Engineer: The target is inosine-5'-monophosphate dehydrogenase from Euryarchaeota, possibly just one domain of it: MPLRETTRGPRVLDIMDRKVIAIREDEEIRAAAQKLLKGETNHLPVINTTGQLVGIVTTYDISKAVVSPGKASLVRDIMKKKVITTMPEEAVDVAVRKLEQYNISALPVVDGEKRVIGMLTAMNLGKLFGRWLK

The starting binder is an antibody Fv: VH: QVQLQESGPGLVKPSQTLSLSCTVSGGSVDDYDAAWSWIRQYPGKGLEWIGYILNDVITNYNPSLKSRITISQHTSENQFSLKLNSVTVADTAVYYCARVHLTGYSGDAFDIWGQGTMVTVSS VL: QSVLTQPPSASGSPGQSVTISCTGTSSDVWRMKYLSWYQHHPGKAPKLIISEATKRASGVPDRFSGSKSGNTASLTVSGLQAEDEAEYYCSSFDSSLRTVFGGGTKLTVL

Co-folded model of the target and the binder:
């Protein structure tokens, strides 16, 4: 298992998914659905025009919008604006506690400018744990 | 096999915008496993990273250049592009497009490069 | 902003081994495992040689090897051949995943 030279345990950077599939807040809900399907992912971080995280949208949010009688058409209309995040230098065990504490399955990884640079999911953790035991 | 080829003008006047395209062949620019990148080399100097675009919307730029850079994905032409505003002689370089193949969690590198195109900024 | 320091030149005779270093700051120790090496012959495209500090890219001969210790990565070219004469660049990234290249090392085969 690749540990840091200082033996402080793994960091989010070591296990995060760099294949970030994201969407702009001013795109249509259909585009979000298409990205979720093509990317085989359940979570899309939502970004503004400078690449900063402004929300998150899930397959559940899309489904809920589809069955609602309202006139939501854009990602910003349905996204969750309160997003729990992590950072590349954060310890993995801290990130795991965030997932458990907030009962969520994904954490966008952001840099110091709140730009989205990765995703950490419960599935990522499961895959790392499998490789770790080998 | 994925291949990359740069195209654009070889000569640009100072204060103008440099526009380059990179054509992707043997694969799709709309590939979620790839970060599409630009790198340059000034004559007699080393490589300088310019930036990348990932997933059509995620961009990351060299901080020293970021106010002048726009990298865009053009899915219908199977291309991605670089615009660099307000060029000076200091922007004279060989420009490369390159791919980072994203394998998931760590350690990705520029595994495919274009042949490069020389751009001279001169009046 | 991270800096990767390489010697500007290196040389060796055919059949010898040459090692090129790439040194980051003390704060870069944890990122050295993600370091890559590129070979660049003038007039041609750069070529990936090593990724993840030690992993040879497909088609790269066994005589190219990478290692790391602390904040220093090394590329070793053994059994030196004339075609190994090229520029060699190390590369890693900062905390925002922005790429950093070393200054490059010109390897001369004597």
């Amino acid at each position: 298992m690749p540990l840091r030279e200082t033996t402080r345990g793994p960091r989010v950077l070591d296990i995060m998914d760099r294949k970030v599939i994201a969407i702009r807040e001013d795109e249509e809900i259909r585009a979000a659905a298409q990205k979720l399907l093509k990317g085989e992912t359940n979570h899309l971080p939502v970004i503004n025009t400078t690449g900063q995280l402004v929300g998150i949208v899930t397959t559940y949010d899309i489904s809920k919008a589809v069955v609602s009688p309202g006139k939501a058409s854009l990602v910003r209309d349905i996204m969750k604006k309160k997003v729990i995040t992590t950072m590349p230098e954060e310890a993995v065990d801290v990130a795991v506690r965030k997932l458990e504490q907030y009962n969520i399955s994904a954490l966008p990884v952001v840099d110091g400018e709140k730009r989205v640079i990765g995703m950490l999911t419960a599935m990522n953790l499961g895959k790392l744990f499998g490789r770790w035991l080998k | 096999q994925v291949q990359l080829q740069e195209s654009g003008p070889g000569l640009v006047k100072p204060s103008q915008t440099l526009s380059l395209s990179c054509t992707v062949s043997g694969g799709s620019v709309d590939d979620y496993d790839a970060a599409w990148s630009w790198i340059r080399q000034y004559p007699g100097k080393g490589l300088e990273w310019i930036g990348y675009i990932l997933n059509d919307v995620i961009t990351n730029y060299n901080p020293s250049l970021k106010s002048r850079i726009t990298i865009s994905q053009h899915t219908s032409e199977n291309q991605f592009s670089l615009k660099l505003n307000s060029v000076t002689v200091a922007d004279t370089a060989v420009y490369y497009c390159a791919r980072v193949h994203l394998t998931g969690y760590s350690g990705d590198a520029f595994d495919i490069w274009g042949q490069g195109t020389m751009v001279t900024v001169s009046s | 902003q991270s800096v990767l320091t390489q010697p500007p030149s290196a040389s060796g005779s055919p059949g010898q081994s040459v090692t090129i270093s790439c040194t980051g700051t003390s704060s870069d120790v944890w990122r050295m495992k993600y370091l890559s090496w590129y070979q660049h012959h003038p007039g041609k495209a750069p070529k990936l040689i090593i990724s993840e500090a030690t992993k040879r890219a497909s088609g790269v001969p066994d005589r190219f090897s990478g290692s790391k210790s602390g904040n220093t990565a090394s590329l070793t070219v053994s059994g030196l051949q004339a075609e190994d004469e090229a520029e060699y660049y190390c590369s890693s990234f900062d905390s925002s995943l922005r790429t950093v290249f070393g200054g490059g090392t010109k390897l001369t085969v004597l």

Where does it sit?

Analyst: It covers the stretch from L13 to R24, which runs from a helix into a loop and mixes hydrophobic with charged side chains. It also reaches K38, I47, the segment from D111 to I117, and the helix bearing K127 and R131. Target residues have no prefix, while H: and L: mark the antibody's heavy and light chains, each numbered sequentially. All structures and binding effects here are computed predictions, not measurements.

Engineer: The first round pairs H:L54V in CDR-H2 with H:L102R in CDR-H3. What happens?

Analyst: Predicted binding is far weaker than for the parent, meaning the best design so far. In the parent, H:L54 grazes R18 and V20, and H:L102 rests against K19. The variant cannot be placed reliably, so its contacts are unknown. Arginine beside K19 might be repelled, but either change could be responsible.

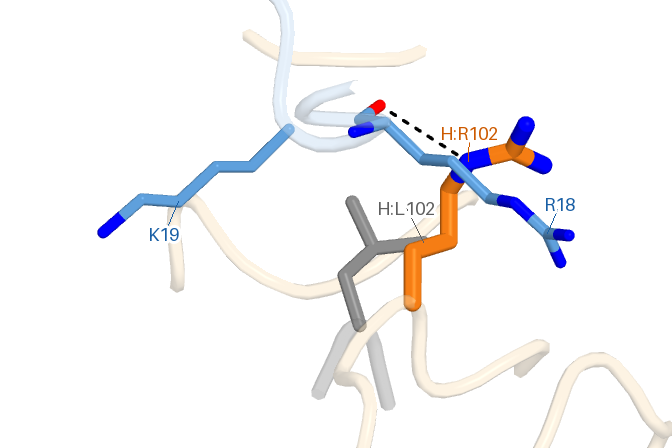
H:L102R near R18 and K19, with the old side chain in gray, the new one in orange and target residues in blue. These views use one predicted model apiece and draw its polar contacts as dashes; the description keeps to bonds found in a majority of the models.

Engineer: What about H:L54V with H:N60Y, also in CDR-H2?

Analyst: That scores far below the parent, with no dependable binding geometry. H:N60 normally hydrogen-bonds to R115, and a tyrosine ring may not fit there. Both rounds share H:L54V, which casts suspicion on it without isolating it.

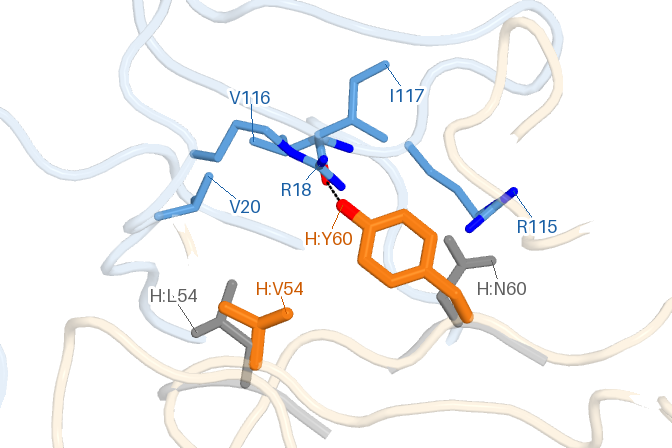
H:N60Y and H:L54V with target residues R18, V20, R115, V116 and I117.

Engineer: And L:R31L alone, in CDR-L1?

Analyst: Predicted affinity decreases sharply. L:R31 has no consistent target contact in the parent, and the variant's placement is uncertain, so the contacts don't explain the loss.

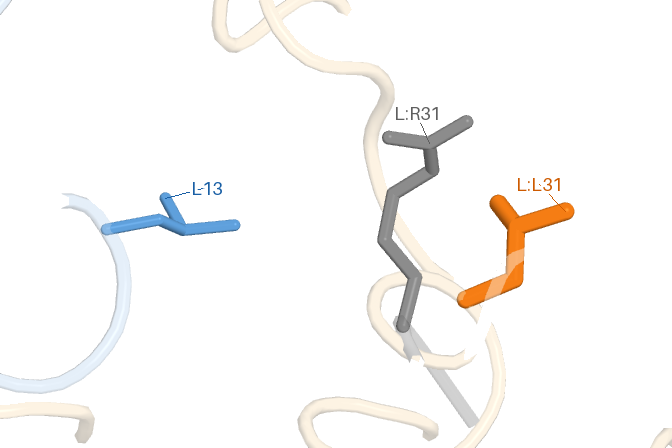
L:R31L near L13, with the variant laid onto the parent's pose.

Engineer: How does H:I58F in CDR-H2 fare?

Analyst: Predicted binding is much weaker. The isoleucine lies against V20 and A22, whereas phenylalanine yields no convincing complex. Both are hydrophobic, so the likely problem is fitting a broad, rigid ring against this small patch.

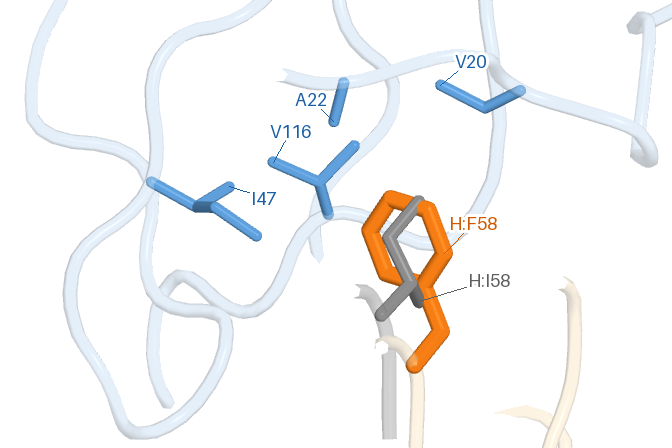
H:I58F with V20, A22, I47 and V116.

Engineer: What do L:S96H and L:L97Q do together in CDR-L3?

Analyst: They score far below the parent. L:S96 hydrogen-bonds to D111, and L:L97 nestles among M16, R18 and I117. The variant has no trustworthy pose. Histidine may crowd the serine's spot, or polar glutamine may be a poor substitute for leucine's hydrophobic packing.

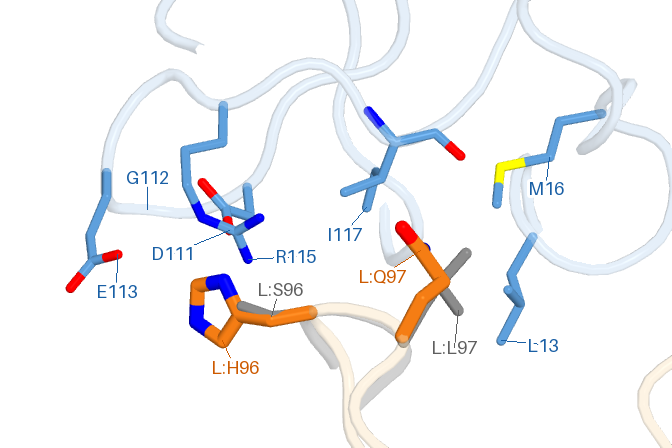
L:S96H and L:L97Q laid onto the parent's pose, near M16, D111, R115 and I117.

Engineer: Suppose H:I58V comes with L:R98K in CDR-L3?

Analyst: Predicted affinity is about unchanged, and the parent stays. The shorter valine only brushes V20, A22 and V116. Lysine gives up the arginine's salt bridge to E113, but also its closeness to the positive R115. Elsewhere, H:L54 settles against V20 and H:D108 gains a salt bridge to R18, so gains and losses may cancel.

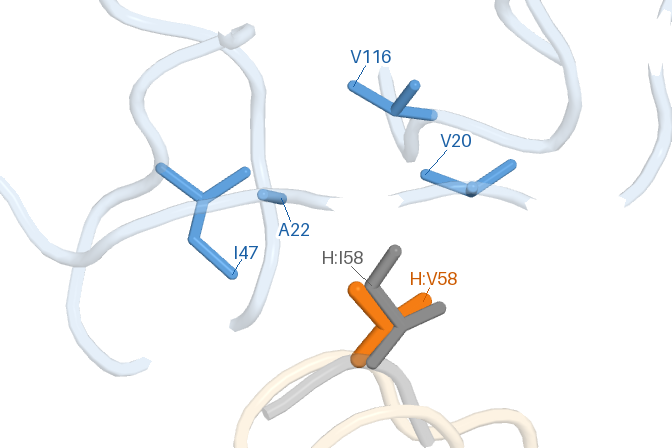
H:I58V beside V20, A22, I47 and V116.

Engineer: What does H:Y32D do in CDR-H1?

Analyst: It weakens predicted binding. Tyrosine lies across I21, K38 and G39, while aspartate hardly reaches K19. H:N55 also loses its packing with I21, and H:V57 with R24. A negative charge near lysines apparently cannot replace that buried surface.

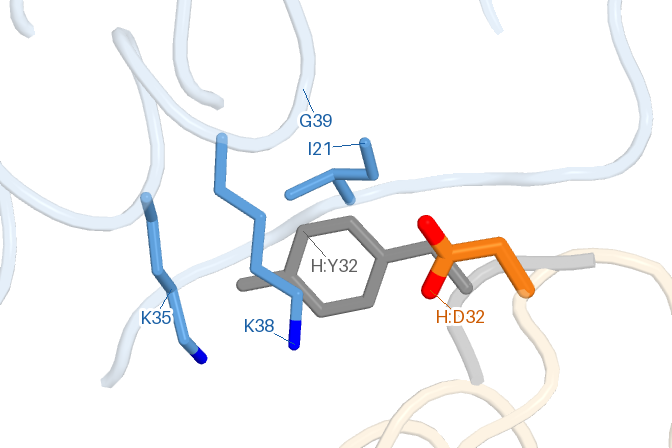
H:Y32D with I21, K35, K38 and G39.

Engineer: And H:L54N with L:S96G?

Analyst: The pair scores below the parent. Asparagine merely skims V20, adding nothing evident over leucine. Glycine lacks serine's hydroxyl and loses the hydrogen bond to D111, although L:R98 gains a salt bridge to that residue. The lost bond or a more flexible loop could matter, but the two changes aren't separated.

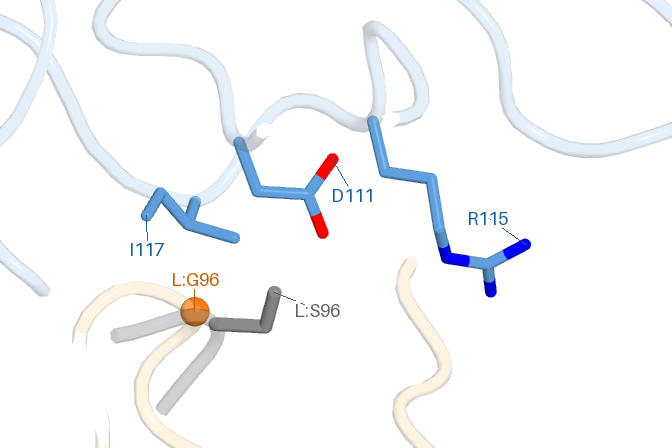
L:S96G near D111, R115 and I117.

Engineer: What if H:Y32D is combined with H:Y105P in CDR-H3?

Analyst: Predicted affinity decreases steeply, and no reliable pose emerges. Along with the ring at H:32, this removes one that rests on I15, K127 and R131. The drop exceeds that for H:Y32D alone, suggesting that proline adds damage through lost packing or a constrained backbone.

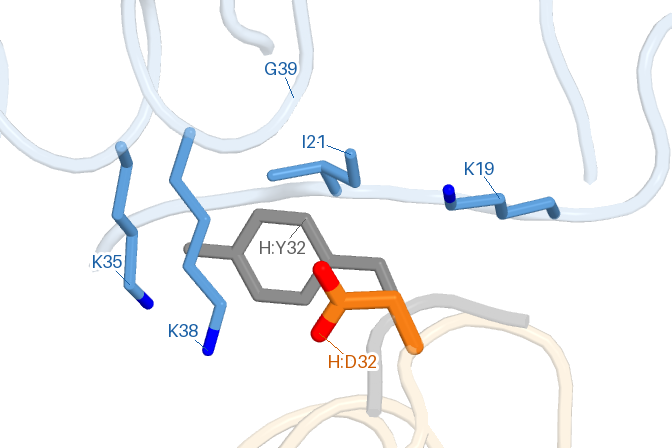
H:Y32D with K19, I21, K35, K38 and G39.

Engineer: How about H:Y32L with L:W30G in CDR-L1?

Analyst: Predicted binding is stronger, and this becomes the parent. Leucine keeps only the K38 contact, and glycine gives up tryptophan's packing on L13. The H:D30 salt bridge to K38 and the H:N55 contact with I21 also go. However, L:R31 now lies against L13 and forms a salt bridge with E89. Removing tryptophan may let its neighbor move in, though neither change can take the credit alone.

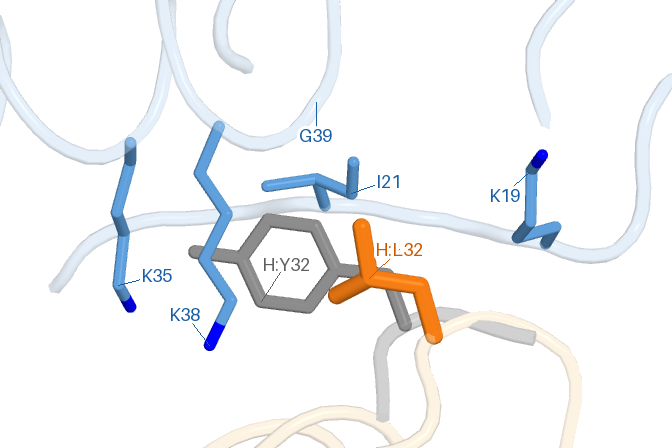
H:Y32L among K19, I21, K35, K38 and G39.

Engineer: On that parent, what comes of H:L54Q with H:I58V?

Analyst: Predicted affinity increases, so both are carried forward. Where leucine made only glancing contact, glutamine hydrogen-bonds to the backbone of R18 and V20 and packs against V20. Valine keeps V20 but lets go of A22. Glutamine's amide plausibly reaches backbone groups that the shorter asparagine could not, though it is never tested alone.

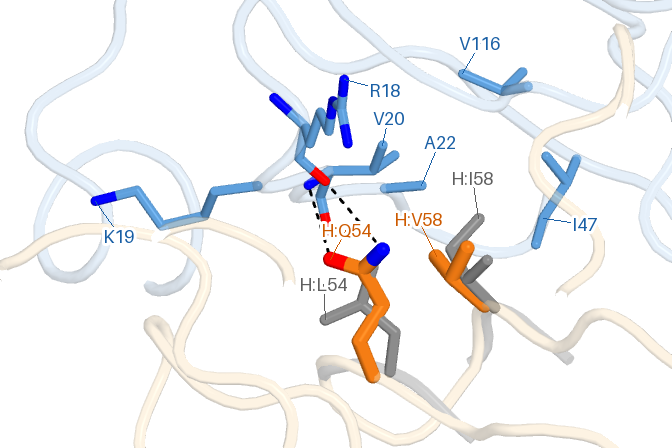
H:L54Q and H:I58V with R18, K19, V20, A22, I47 and V116.

Engineer: What about H:D108Y in CDR-H3 with L:Y34R in CDR-L1?

Analyst: That scores far below the parent. H:D108 has a salt bridge with R18, and L:Y34 touches L13 while hydrogen-bonding to D14. The variant's pose is unresolved, but tyrosine cannot supply the negative charge, and arginine may not reproduce the ring's fit. Either loss could account for it.

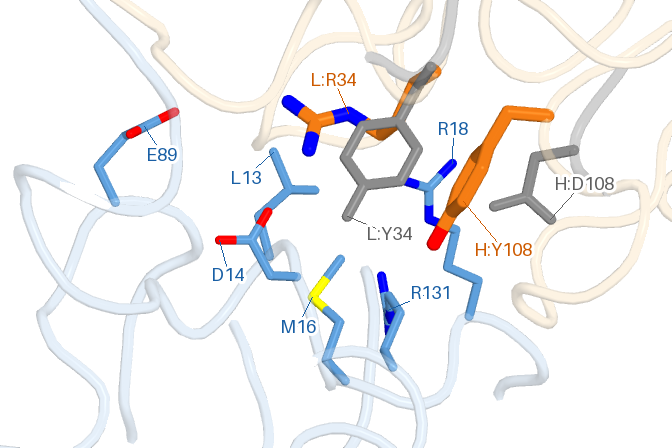
H:D108Y and L:Y34R laid onto the parent's pose, near L13, D14, R18 and E89.

Engineer: And H:Q54E with H:V58I, which restores the isoleucine?

Analyst: Predicted binding is far weaker, with no credible placement. Both parent residues contact V20, and H:Q54 bonds to the target's backbone. Glutamate has a similar shape but lacks the amide's hydrogen-bond donor and carries a charge that is costly to bury. Since earlier parents accommodate H:I58, glutamate is the likelier cause.

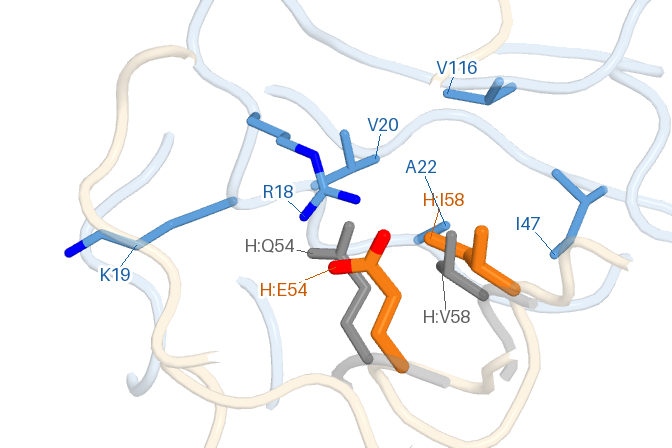
H:Q54E and H:V58I beside R18, K19, V20, A22, I47 and V116.

Engineer: How does H:A35D in CDR-H1 turn out?

Analyst: Predicted affinity decreases. Neither side chain has a persistent target contact, so the interface offers no direct explanation. The charge might disturb the antibody's own packing.

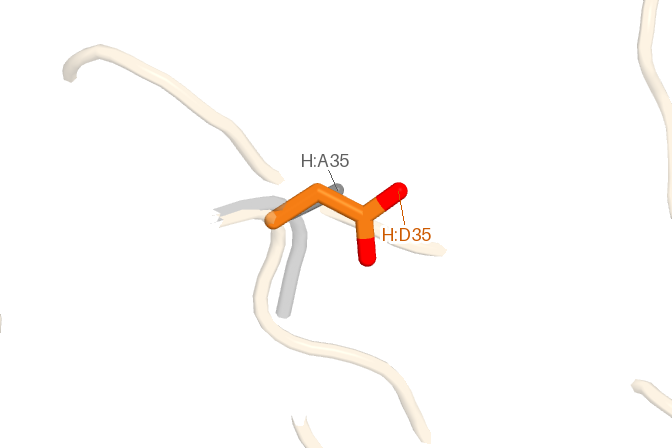
H:A35D, with no target residue close enough to be drawn.

Engineer: What happens with H:V57D in CDR-H2?

Analyst: It scores below the parent. Valine sits against R24 and I47. Aspartate keeps R24 and adds a salt bridge to it, and H:D30 regains its bridge to K38, but the I47 contact disappears. Hydrophobic packing seems worth more here than charge pairs, which must compete with water.

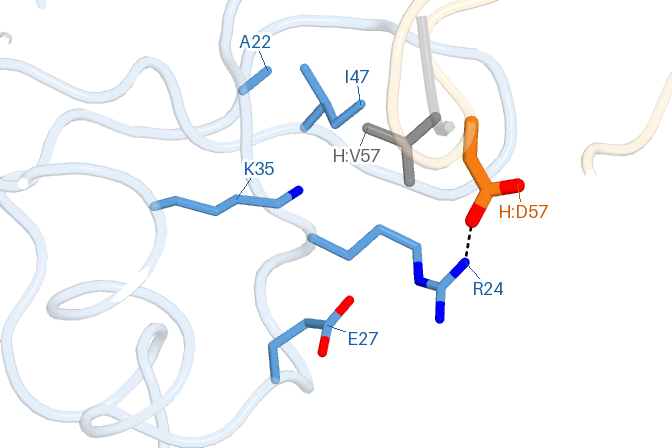
H:V57D with A22, R24, E27, K35 and I47.

Engineer: And H:V57I?

Analyst: Predicted binding is stronger, and the change is kept. Isoleucine retains R24 and I47 and also reaches A22 and I23. Its extra carbon probably fills space that valine leaves open.

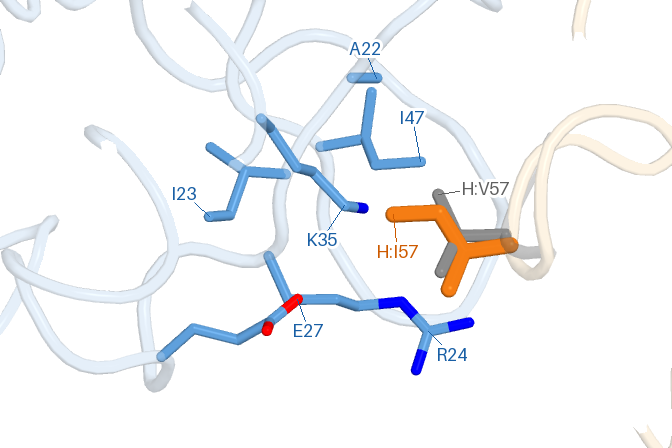
H:V57I with A22, I23, R24, E27, K35 and I47.

Engineer: Which design is best overall?

Analyst: That one, which scores far above the start. It carries H:Y32L, H:L54Q, H:V57I, H:I58V and L:W30G, and its interface is predicted with confidence: VH: QVQLQESGPGLVKPSQTLSLSCTVSGGSVDDLDAAWSWIRQYPGKGLEWIGYIQNDIVTNYNPSLKSRITISQHTSENQFSLKLNSVTVADTAVYYCARVHLTGYSGDAFDIWGQGTMVTVSS VL: QSVLTQPPSASGSPGQSVTISCTGTSSDVGRMKYLSWYQHHPGKAPKLIISEATKRASGVPDRFSGSKSGNTASLTVSGLQAEDEAEYYCSSFDSSLRTVFGGGTKLTVL

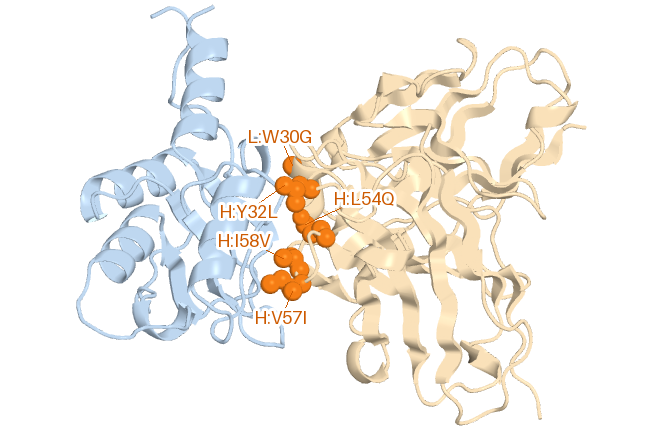
The whole final complex, with the target in pale blue, the binder in pale orange and side chains that differ from the start as orange spheres.

Engineer: So what does this target want from a binder?

Analyst: The predictions favor a CDR-H2 fitted closely to the loop from R18 to R24. That means neutral amides at H:Q54 and H:N55 to bond with its backbone, isoleucine at H:57, and a compact aliphatic residue at H:58. Of the retained changes, only H:V57I shows its benefit in isolation. They also favor leucine at H:32 against K38, together with glycine at L:30 beside an L:R31 that reaches L13 and E89.

Around these, the modelled interface keeps hydrophobic or aromatic packing from H:L102, H:Y105, L:Y34, L:F93 and L:L97, and a small hydrogen-bond donor at L:S96 for D111. Acidic H:D33 and H:D108 meet K19 and R18, while basic L:K33 meets D14, and H:K66 and L:R98 meet E113. Several of those are never varied, so their role is inferred from contacts.

The predictions argue against phenylalanine at H:58, leucine at L:31, aspartate at H:32, H:35 or H:57, and probably valine or glutamate at H:54 and proline at H:105. Although the site has many positive residues, they do not favor giving up a well-packed side chain for a negative charge.